The target is the Nop domain of nucleolar protein 56 from Schizosaccharomyces pombe: VAPNLAELIGEMVGARLISHAGSLTNLSKCPASTVQILGAEKALFRALKTRGNTPKYGIIYHSSFIGKAGAKNKGRISRFLANKCSIASRIDNFSDAPTTAFGQVLRRQVEERLNFFDT

Our starting design is a 91-residue minibinder: SESPNEKMSRELKKFLNTPELKKLMKDSKREGISDFEFVSRFVKLIQKNEKKFAGKIEKFLRNLDVDDTGGTLEERAIDAAELSYAYLKKQ

Structure prediction before any mutation:
Amino acid sequence: VAPNLAELIGEMVGARLISHAGSLTNLSKCPASTVQILGAEKALFRALKTRGNTPKYGIIYHSSFIGKAGAKNKGRISRFLANKCSIASRIDNFSDAPTTAFGQVLRRQVEERLNFFDT
Amino acid sequence: SESPNEKMSRELKKFLNTPELKKLMKDSKREGISDFEFVSRFVKLIQKNEKKFAGKIEKFLRNLDVDDTGGTLEERAIDAAELSYAYLKKQ
Repeated sequence: VAPNLAELIGEMVGARLISHAGSLTNLSKCPASTVQILGAEKALFRALKTRGNTPKYGIIYHSSFIGKAGAKNKGRISRFLANKCSIASRIDNFSDAPTTAFGQVLRRQVEERLNFFDT
Repeated sequence: SESPNEKMSRELKKFLNTPELKKLMKDSKREGISDFEFVSRFVKLIQKNEKKFAGKIEKFLRNLDVDDTGGTLEERAIDAAELSYAYLKKQ
């Protein structure tokens, strides 16, 4: 179980990220930029092949944070959220008995950045 | 090939290898301080020593592929502190 990841982005979205990566260990080695587009690999491949726009998000789209962001900010908040998900997954994978305290801090950071972008 | 946890340990060992951070880690382990207190002390140390640590923190986070290029020193220090606390509890 990944308690800090779940605290940050929710149990359901966190579980989908882990499942898609194959394991928490696999997720924890992904760069933040890769975490951002997990689940959107077909769109990414097509964009690279056609020199089109890369996807803004994949599985993380289903978090409440992306839905709350204004349309112009969804890409920026997605990159920030993916960064925090990567940190959370690394803490959860590295720690023998992780607390949820850091997931709470990471969640607050995303909420603050979301509010900042709306101003 | 290197596992994610081996890479994390290696980068943390390298990053924490300064007199100020070594003392913080040693004192924190001896005193058994909480996660929140550790983060508070870490961030204060970094803020007091911004010239020495701002670039070091950015490089540390970048080497783990988790740096937010738009982040503030305080945000980066919090991120680094959380990773460092995980290392402390592993030792």

The binder's first helix rests against target Arg90 and Phe94, its third and fifth helices meet at target Phe102, and the loop before the fifth runs past target Pro31 and Phe80. Every structure and effect on binding here is a computed estimate, not a measurement. Each trial alters the parent sequence, meaning the best design so far.

How would you classify Asp67Phe/Glu82Val: affinity-enhancing, affinity-reducing or neutral? Loop residue Asp67 grazes target Asn83, while Glu82, in helix 5, lies against target Phe102 and Leu106. The prediction is affinity-enhancing, and both replacements are carried forward. Phe67 still only grazes, whereas Val82 meets target Ile91 and Phe102. This greasy patch plausibly prefers valine to a carboxylate, though neither replacement is tested alone.

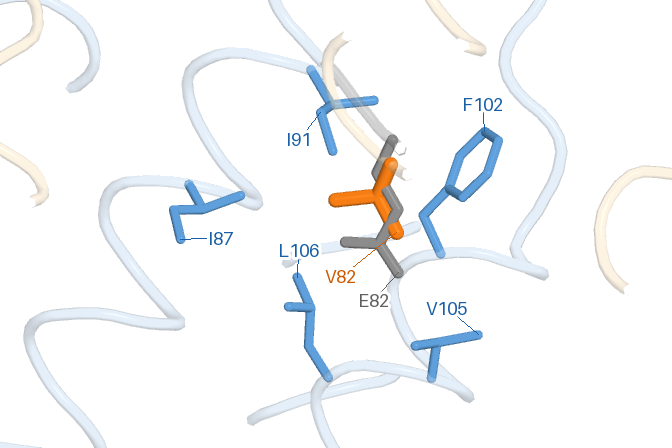
Glu82Val near target Ile91, Phe102 and Leu106, with the old side chain gray, the new one orange and target residues blue. Each close-up shows one of several predicted models, with close polar atoms joined by dashes; a bond that most other predictions lack is treated as absent in the text.

Does Val82Asn/Tyr87Met gain affinity? Val82 touches target Ile91 and Phe102, and Tyr87, on the same helix, brushes target Phe94. No, predicted affinity falls sharply. Met87 remains marginal, Asn82 loses target Ile91, and helix 3 sheds contacts. A polar amide probably suits this patch poorly.

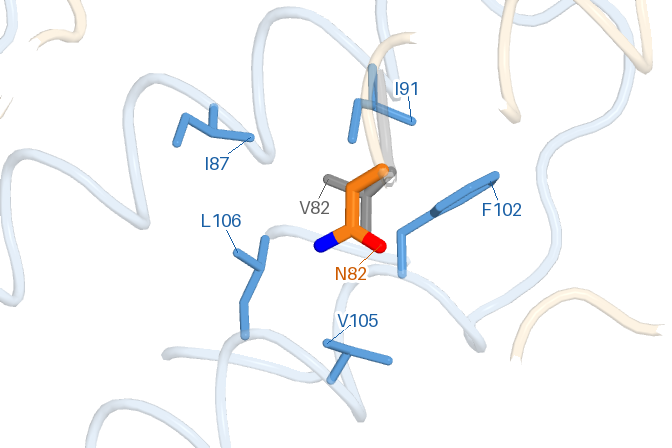
Val82Asn near target Ile91, Phe102 and Leu106.

Is Met8Ile/Gly71Ser a stronger or weaker binder than the parent sequence? Met8, in helix 1, rests on target Arg90 and Phe94; loop residue Gly71 hardly reaches target Arg113. Neither: it is modelled about on par. Both new residues keep those partners, so isoleucine seems an adequate stand-in for methionine.

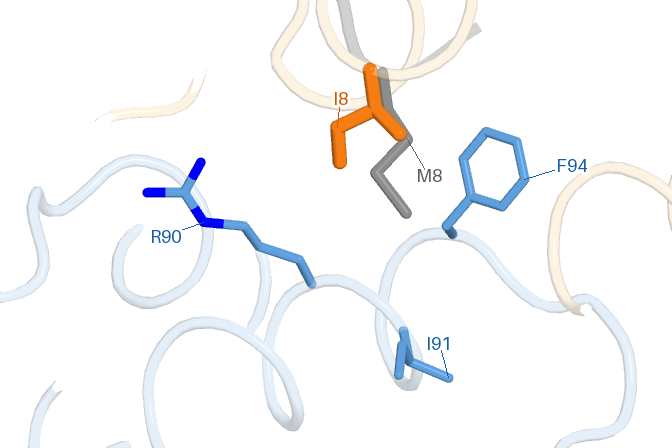
Met8Ile beside target Arg90, Ile91 and Phe94.

Does Glu75Val/Asp79Glu, in helix 5, leave binding intact? Glu75 contacts target Phe80 and Gln109 and pairs with Arg113; Asp79 pairs with target Lys84 and touches Ile87. No, predicted binding is badly impaired. Glu79 keeps its partners, but Val75 cannot form the salt bridge, and helix 3 loses contacts. The missing charge may be responsible, although the longer acid could also fit poorly.

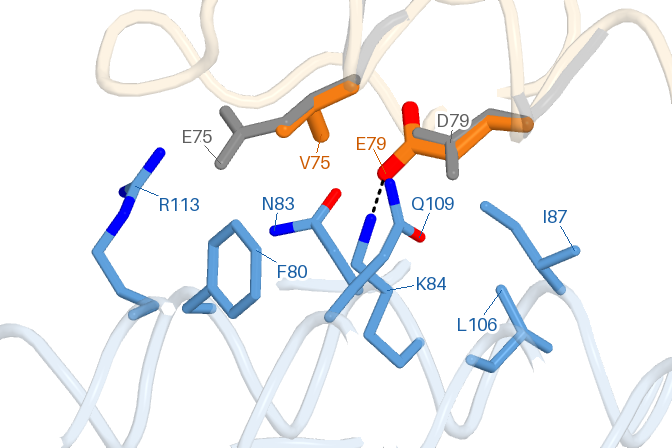
Glu75Val/Asp79Glu with target Phe80, Lys84, Ile87, Gln109 and Arg113.

How, does Thr69Pro/Gly71Glu change binding? In the loop, Thr69 has no stable partner and Gly71 skims target Arg113. It slightly boosts predicted binding, and both replacements join the parent sequence. Glu71 lies against target Phe80 and forms a salt bridge with Lys84, a plausible source of the gain. Pro69 finds no partner but might stiffen the loop.

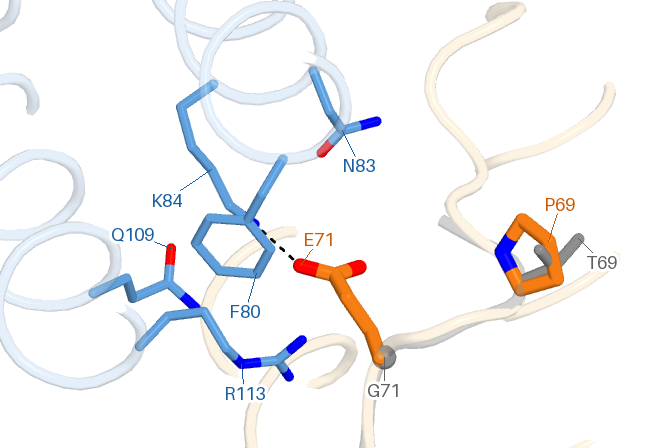
Thr69Pro/Gly71Glu with target Phe80, Lys84 and Arg113.

How is binding affected by Phe36Tyr/Asp65Tyr? Phe36, in helix 3, touches target Val105; loop residue Asp65 rests on target Pro31 and bonds backbone to backbone with Ala32. Hardly at all, by prediction. Those contacts persist, and Tyr36 adds a hydrogen bond to target Gln104, perhaps worth no more than one to water.

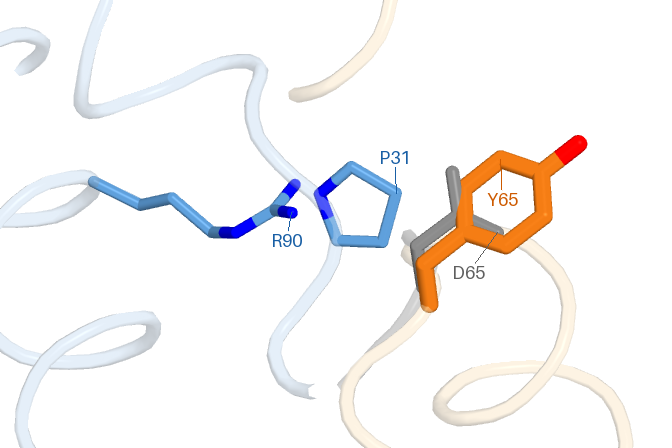
Asp65Tyr beside target Pro31 and Arg90.

Would you call Ile78Leu enhancing, reducing or neutral? Ile78, in helix 5, leans on target Gln109. It is computed to be neutral. Leucine also reaches target Val105, but the two similarly greasy isomers apparently serve equally well.

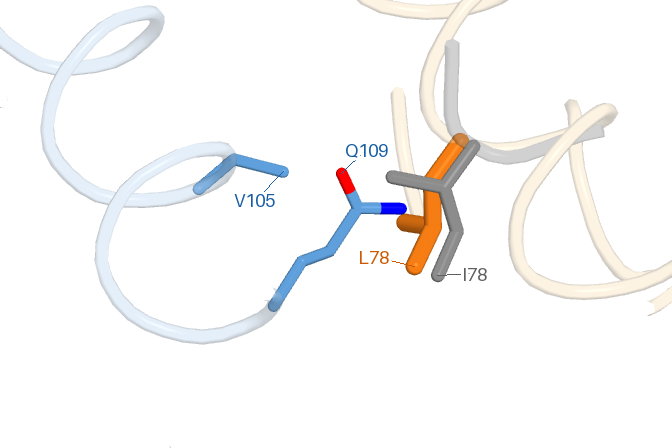
Ile78Leu beside target Val105 and Gln109.

Does Asp65Gly/Glu75Asp raise affinity? Asp65 meets target Pro31 and Ala32, and Glu75 holds target Gln109 and Arg113. No, predicted affinity slips slightly. Gly65 keeps the backbone bond but loses target Pro31, while Asp75 keeps the salt bridge and adds a hydrogen bond to target Gln109. A looser loop or a shorter acid could explain the small cost.

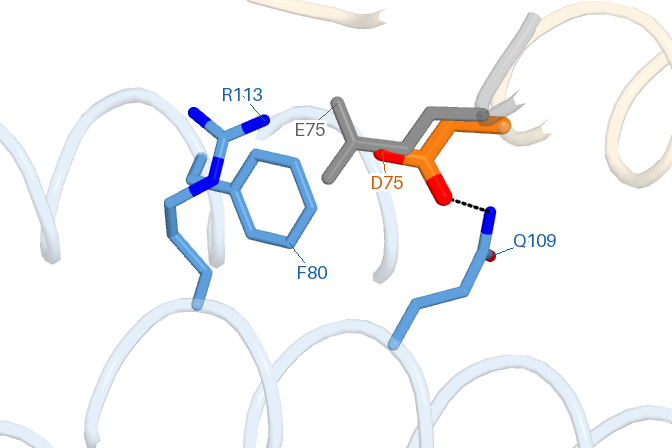
Glu75Asp with target Phe80, Gln109 and Arg113.

Is Asp65Phe, at that same spot beside target Pro31 and Ala32, stronger or weaker than the parent sequence? Neither, in the prediction. Phenylalanine keeps both contacts, and since the hydrogen bond uses the backbone, side-chain identity probably matters little.

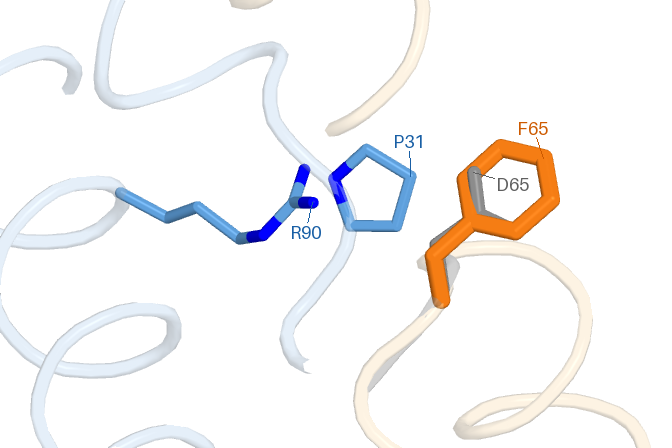
Asp65Phe beside target Pro31 and Arg90.

Does Met8Phe leave binding intact, given that Met8 sits against target Arg90 and Phe94? No, modelled binding suffers greatly. Phe8 retains only target Phe94, and binder Val66 loses its hold on target Asn83, Ser86 and Arg90. In this parent sequence, the rigid ring may unseat the neighbouring loop.

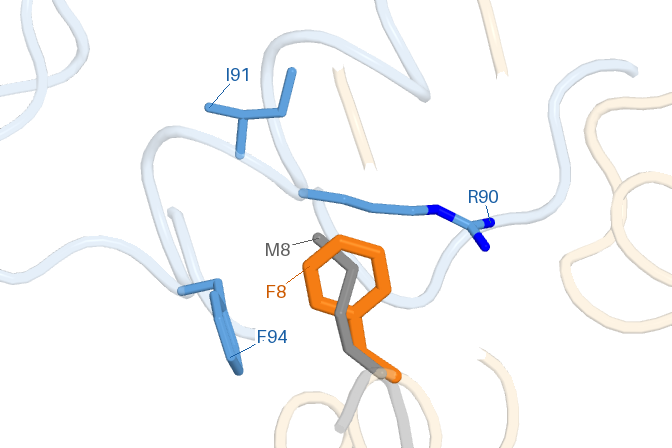
Met8Phe beside target Arg90, Ile91 and Phe94.

What does Asp65Gly/Glu71Gln do to binding? Asp65 adjoins target Pro31 and Ala32; Glu71 engages target Phe80 and Lys84. It leaves predicted binding as is. Gly65 retains the backbone bond, and Gln71 keeps both partners, trading the salt bridge for a hydrogen bond. Reach and polarity may matter more here than charge.

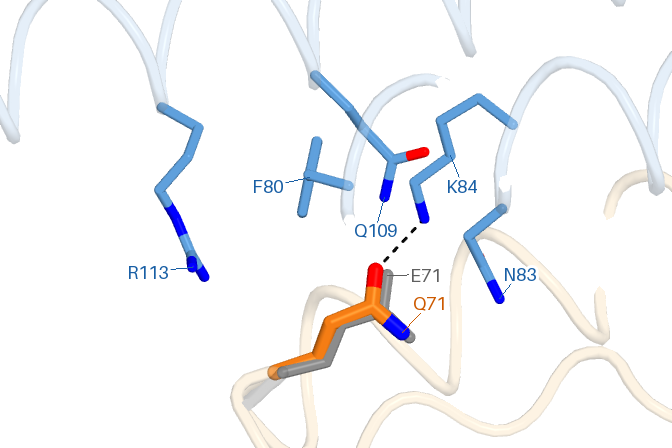
Glu71Gln with target Phe80 and Lys84.

How is binding affected by Asp68Thr/Lys90Leu? Loop residue Asp68 pairs with target Arg79. Lys90, ending helix 5, pairs with target Asp96 and lies along Phe94, bonding to its backbone. Negatively, and by a large predicted margin. Thr68 bonds to target Asn83 and Leu90 touches target Phe94 and Ser95, seemingly poor compensation for the lost salt bridges and backbone bond.

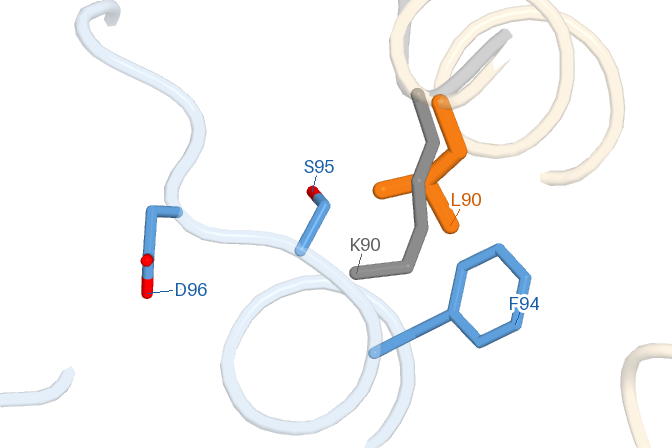
Lys90Leu beside target Phe94, Ser95 and Asp96.

Is Glu75Gln/Leu83Trp enhancing, reducing or neutral? Glu75 holds target Gln109 and Arg113, and Leu83, also in helix 5, nestles against target Ile87 and Ile91. It is predicted to be strongly affinity-reducing. The binder cannot be placed reliably, so no contacts explain the result. Crowding by tryptophan and loss of charge are both possibilities.

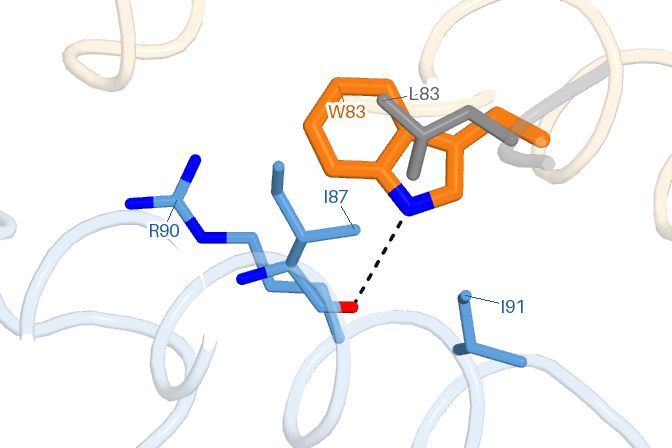
Leu83Trp with target Ile87, Arg90 and Ile91.

Is Lys89Leu a gain-of-affinity replacement? Lys89, late in helix 5, makes no lasting contact with the target. Yes, predicted affinity improves slightly, and the leucine is kept. Both Leu89 and binder Ala86 now touch target Phe102, probably shielding more of its ring from water.

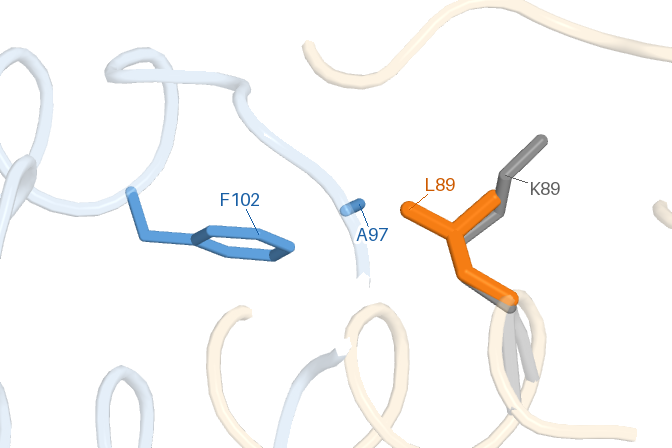
Lys89Leu beside target Ala97 and Phe102.

Is Gly70Asn/Lys90Val stronger or weaker than this parent sequence? In the loop, Gly70's backbone bonds to target Arg113, while Lys90 grips target Phe94 and Asp96. Weaker, as modelled. Asn70 preserves its bond, but Val90 merely rests on target Phe94 and Ser95. Both variants lacking this lysine fare worse, suggesting that its polar contacts matter, though neither isolates it.

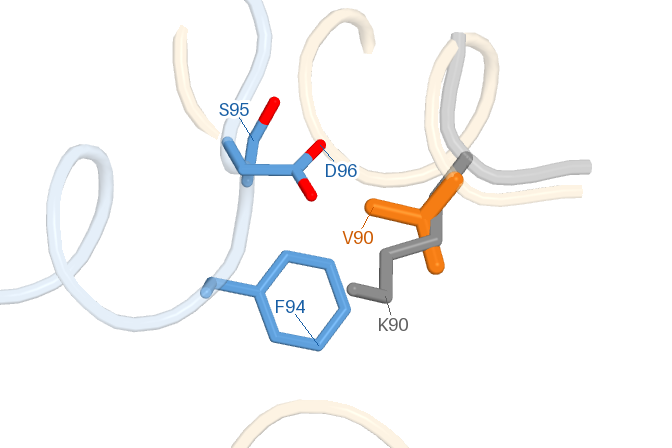
Lys90Val beside target Phe94, Ser95 and Asp96.

Does Met8Phe/Asp35Leu leave binding intact? Met8 now touches target Arg90, Ile91 and Phe94, and Asp35, in helix 3, touches target Ala101. Yes, predicted binding even improves, and both replacements are kept. Leu35 spreads across target Ala101, Phe102 and Val105. Phe8 again meets only target Phe94, but this time binder Val66 keeps its contacts. Since Met8Phe alone does badly in an earlier parent sequence, leucine's fit to this nonpolar surface is the likelier cause.

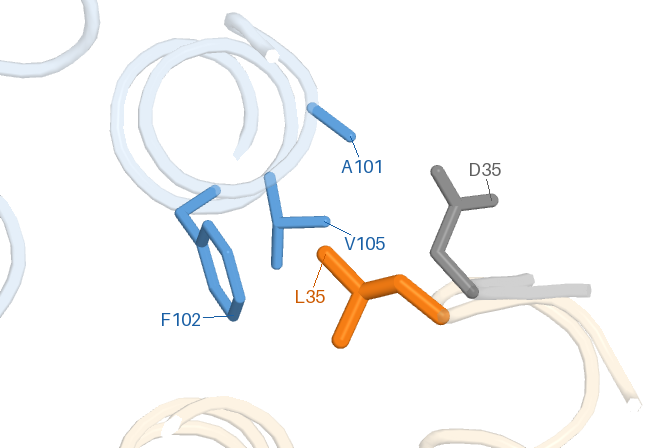
Asp35Leu beside target Ala101, Phe102 and Val105.

That variant is the best overall, with a confidently modelled interface and far better predicted binding than the start. It carries Met8Phe/Asp35Leu/Asp67Phe/Thr69Pro/Gly71Glu/Glu82Val/Lys89Leu: SESPNEKFSRELKKFLNTPELKKLMKDSKREGISLFEFVSRFVKLIQKNEKKFAGKIEKFLRNLDVFDPGETLEERAIDAAVLSYAYLLKQ

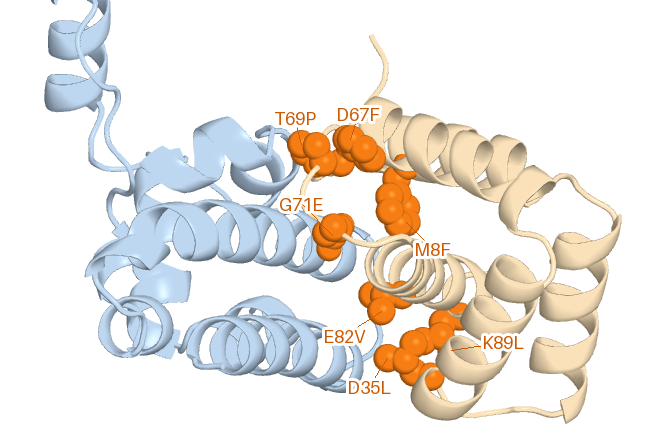
The whole complex, with the target pale blue, the binder pale orange and side chains that differ from the start as orange spheres.

So what does this target want? The predictions favor nonpolar side chains over target Ile91, Ala101, Phe102 and Val105, supplied by binder Leu35, Val82, Leu83 and Leu89. Around that patch they favor complementary charges: binder Glu75 for target Arg113, binder Lys90 for target Asp96, and binder Asp79 plus a long polar residue at 71 for target Lys84. Binder Asp68, facing target Arg79, may belong with them. Binder position 65 tolerates varied side chains, and 36 and 78 accept close relatives.

The predictions discourage polar residues at binder position 82 and removing the charges at 75 or 90. They also counsel caution with tryptophan at 83 and with phenylalanine at 8, whose effect depends on its company. Because most replacements come in pairs, much of this assignment to single positions remains inference.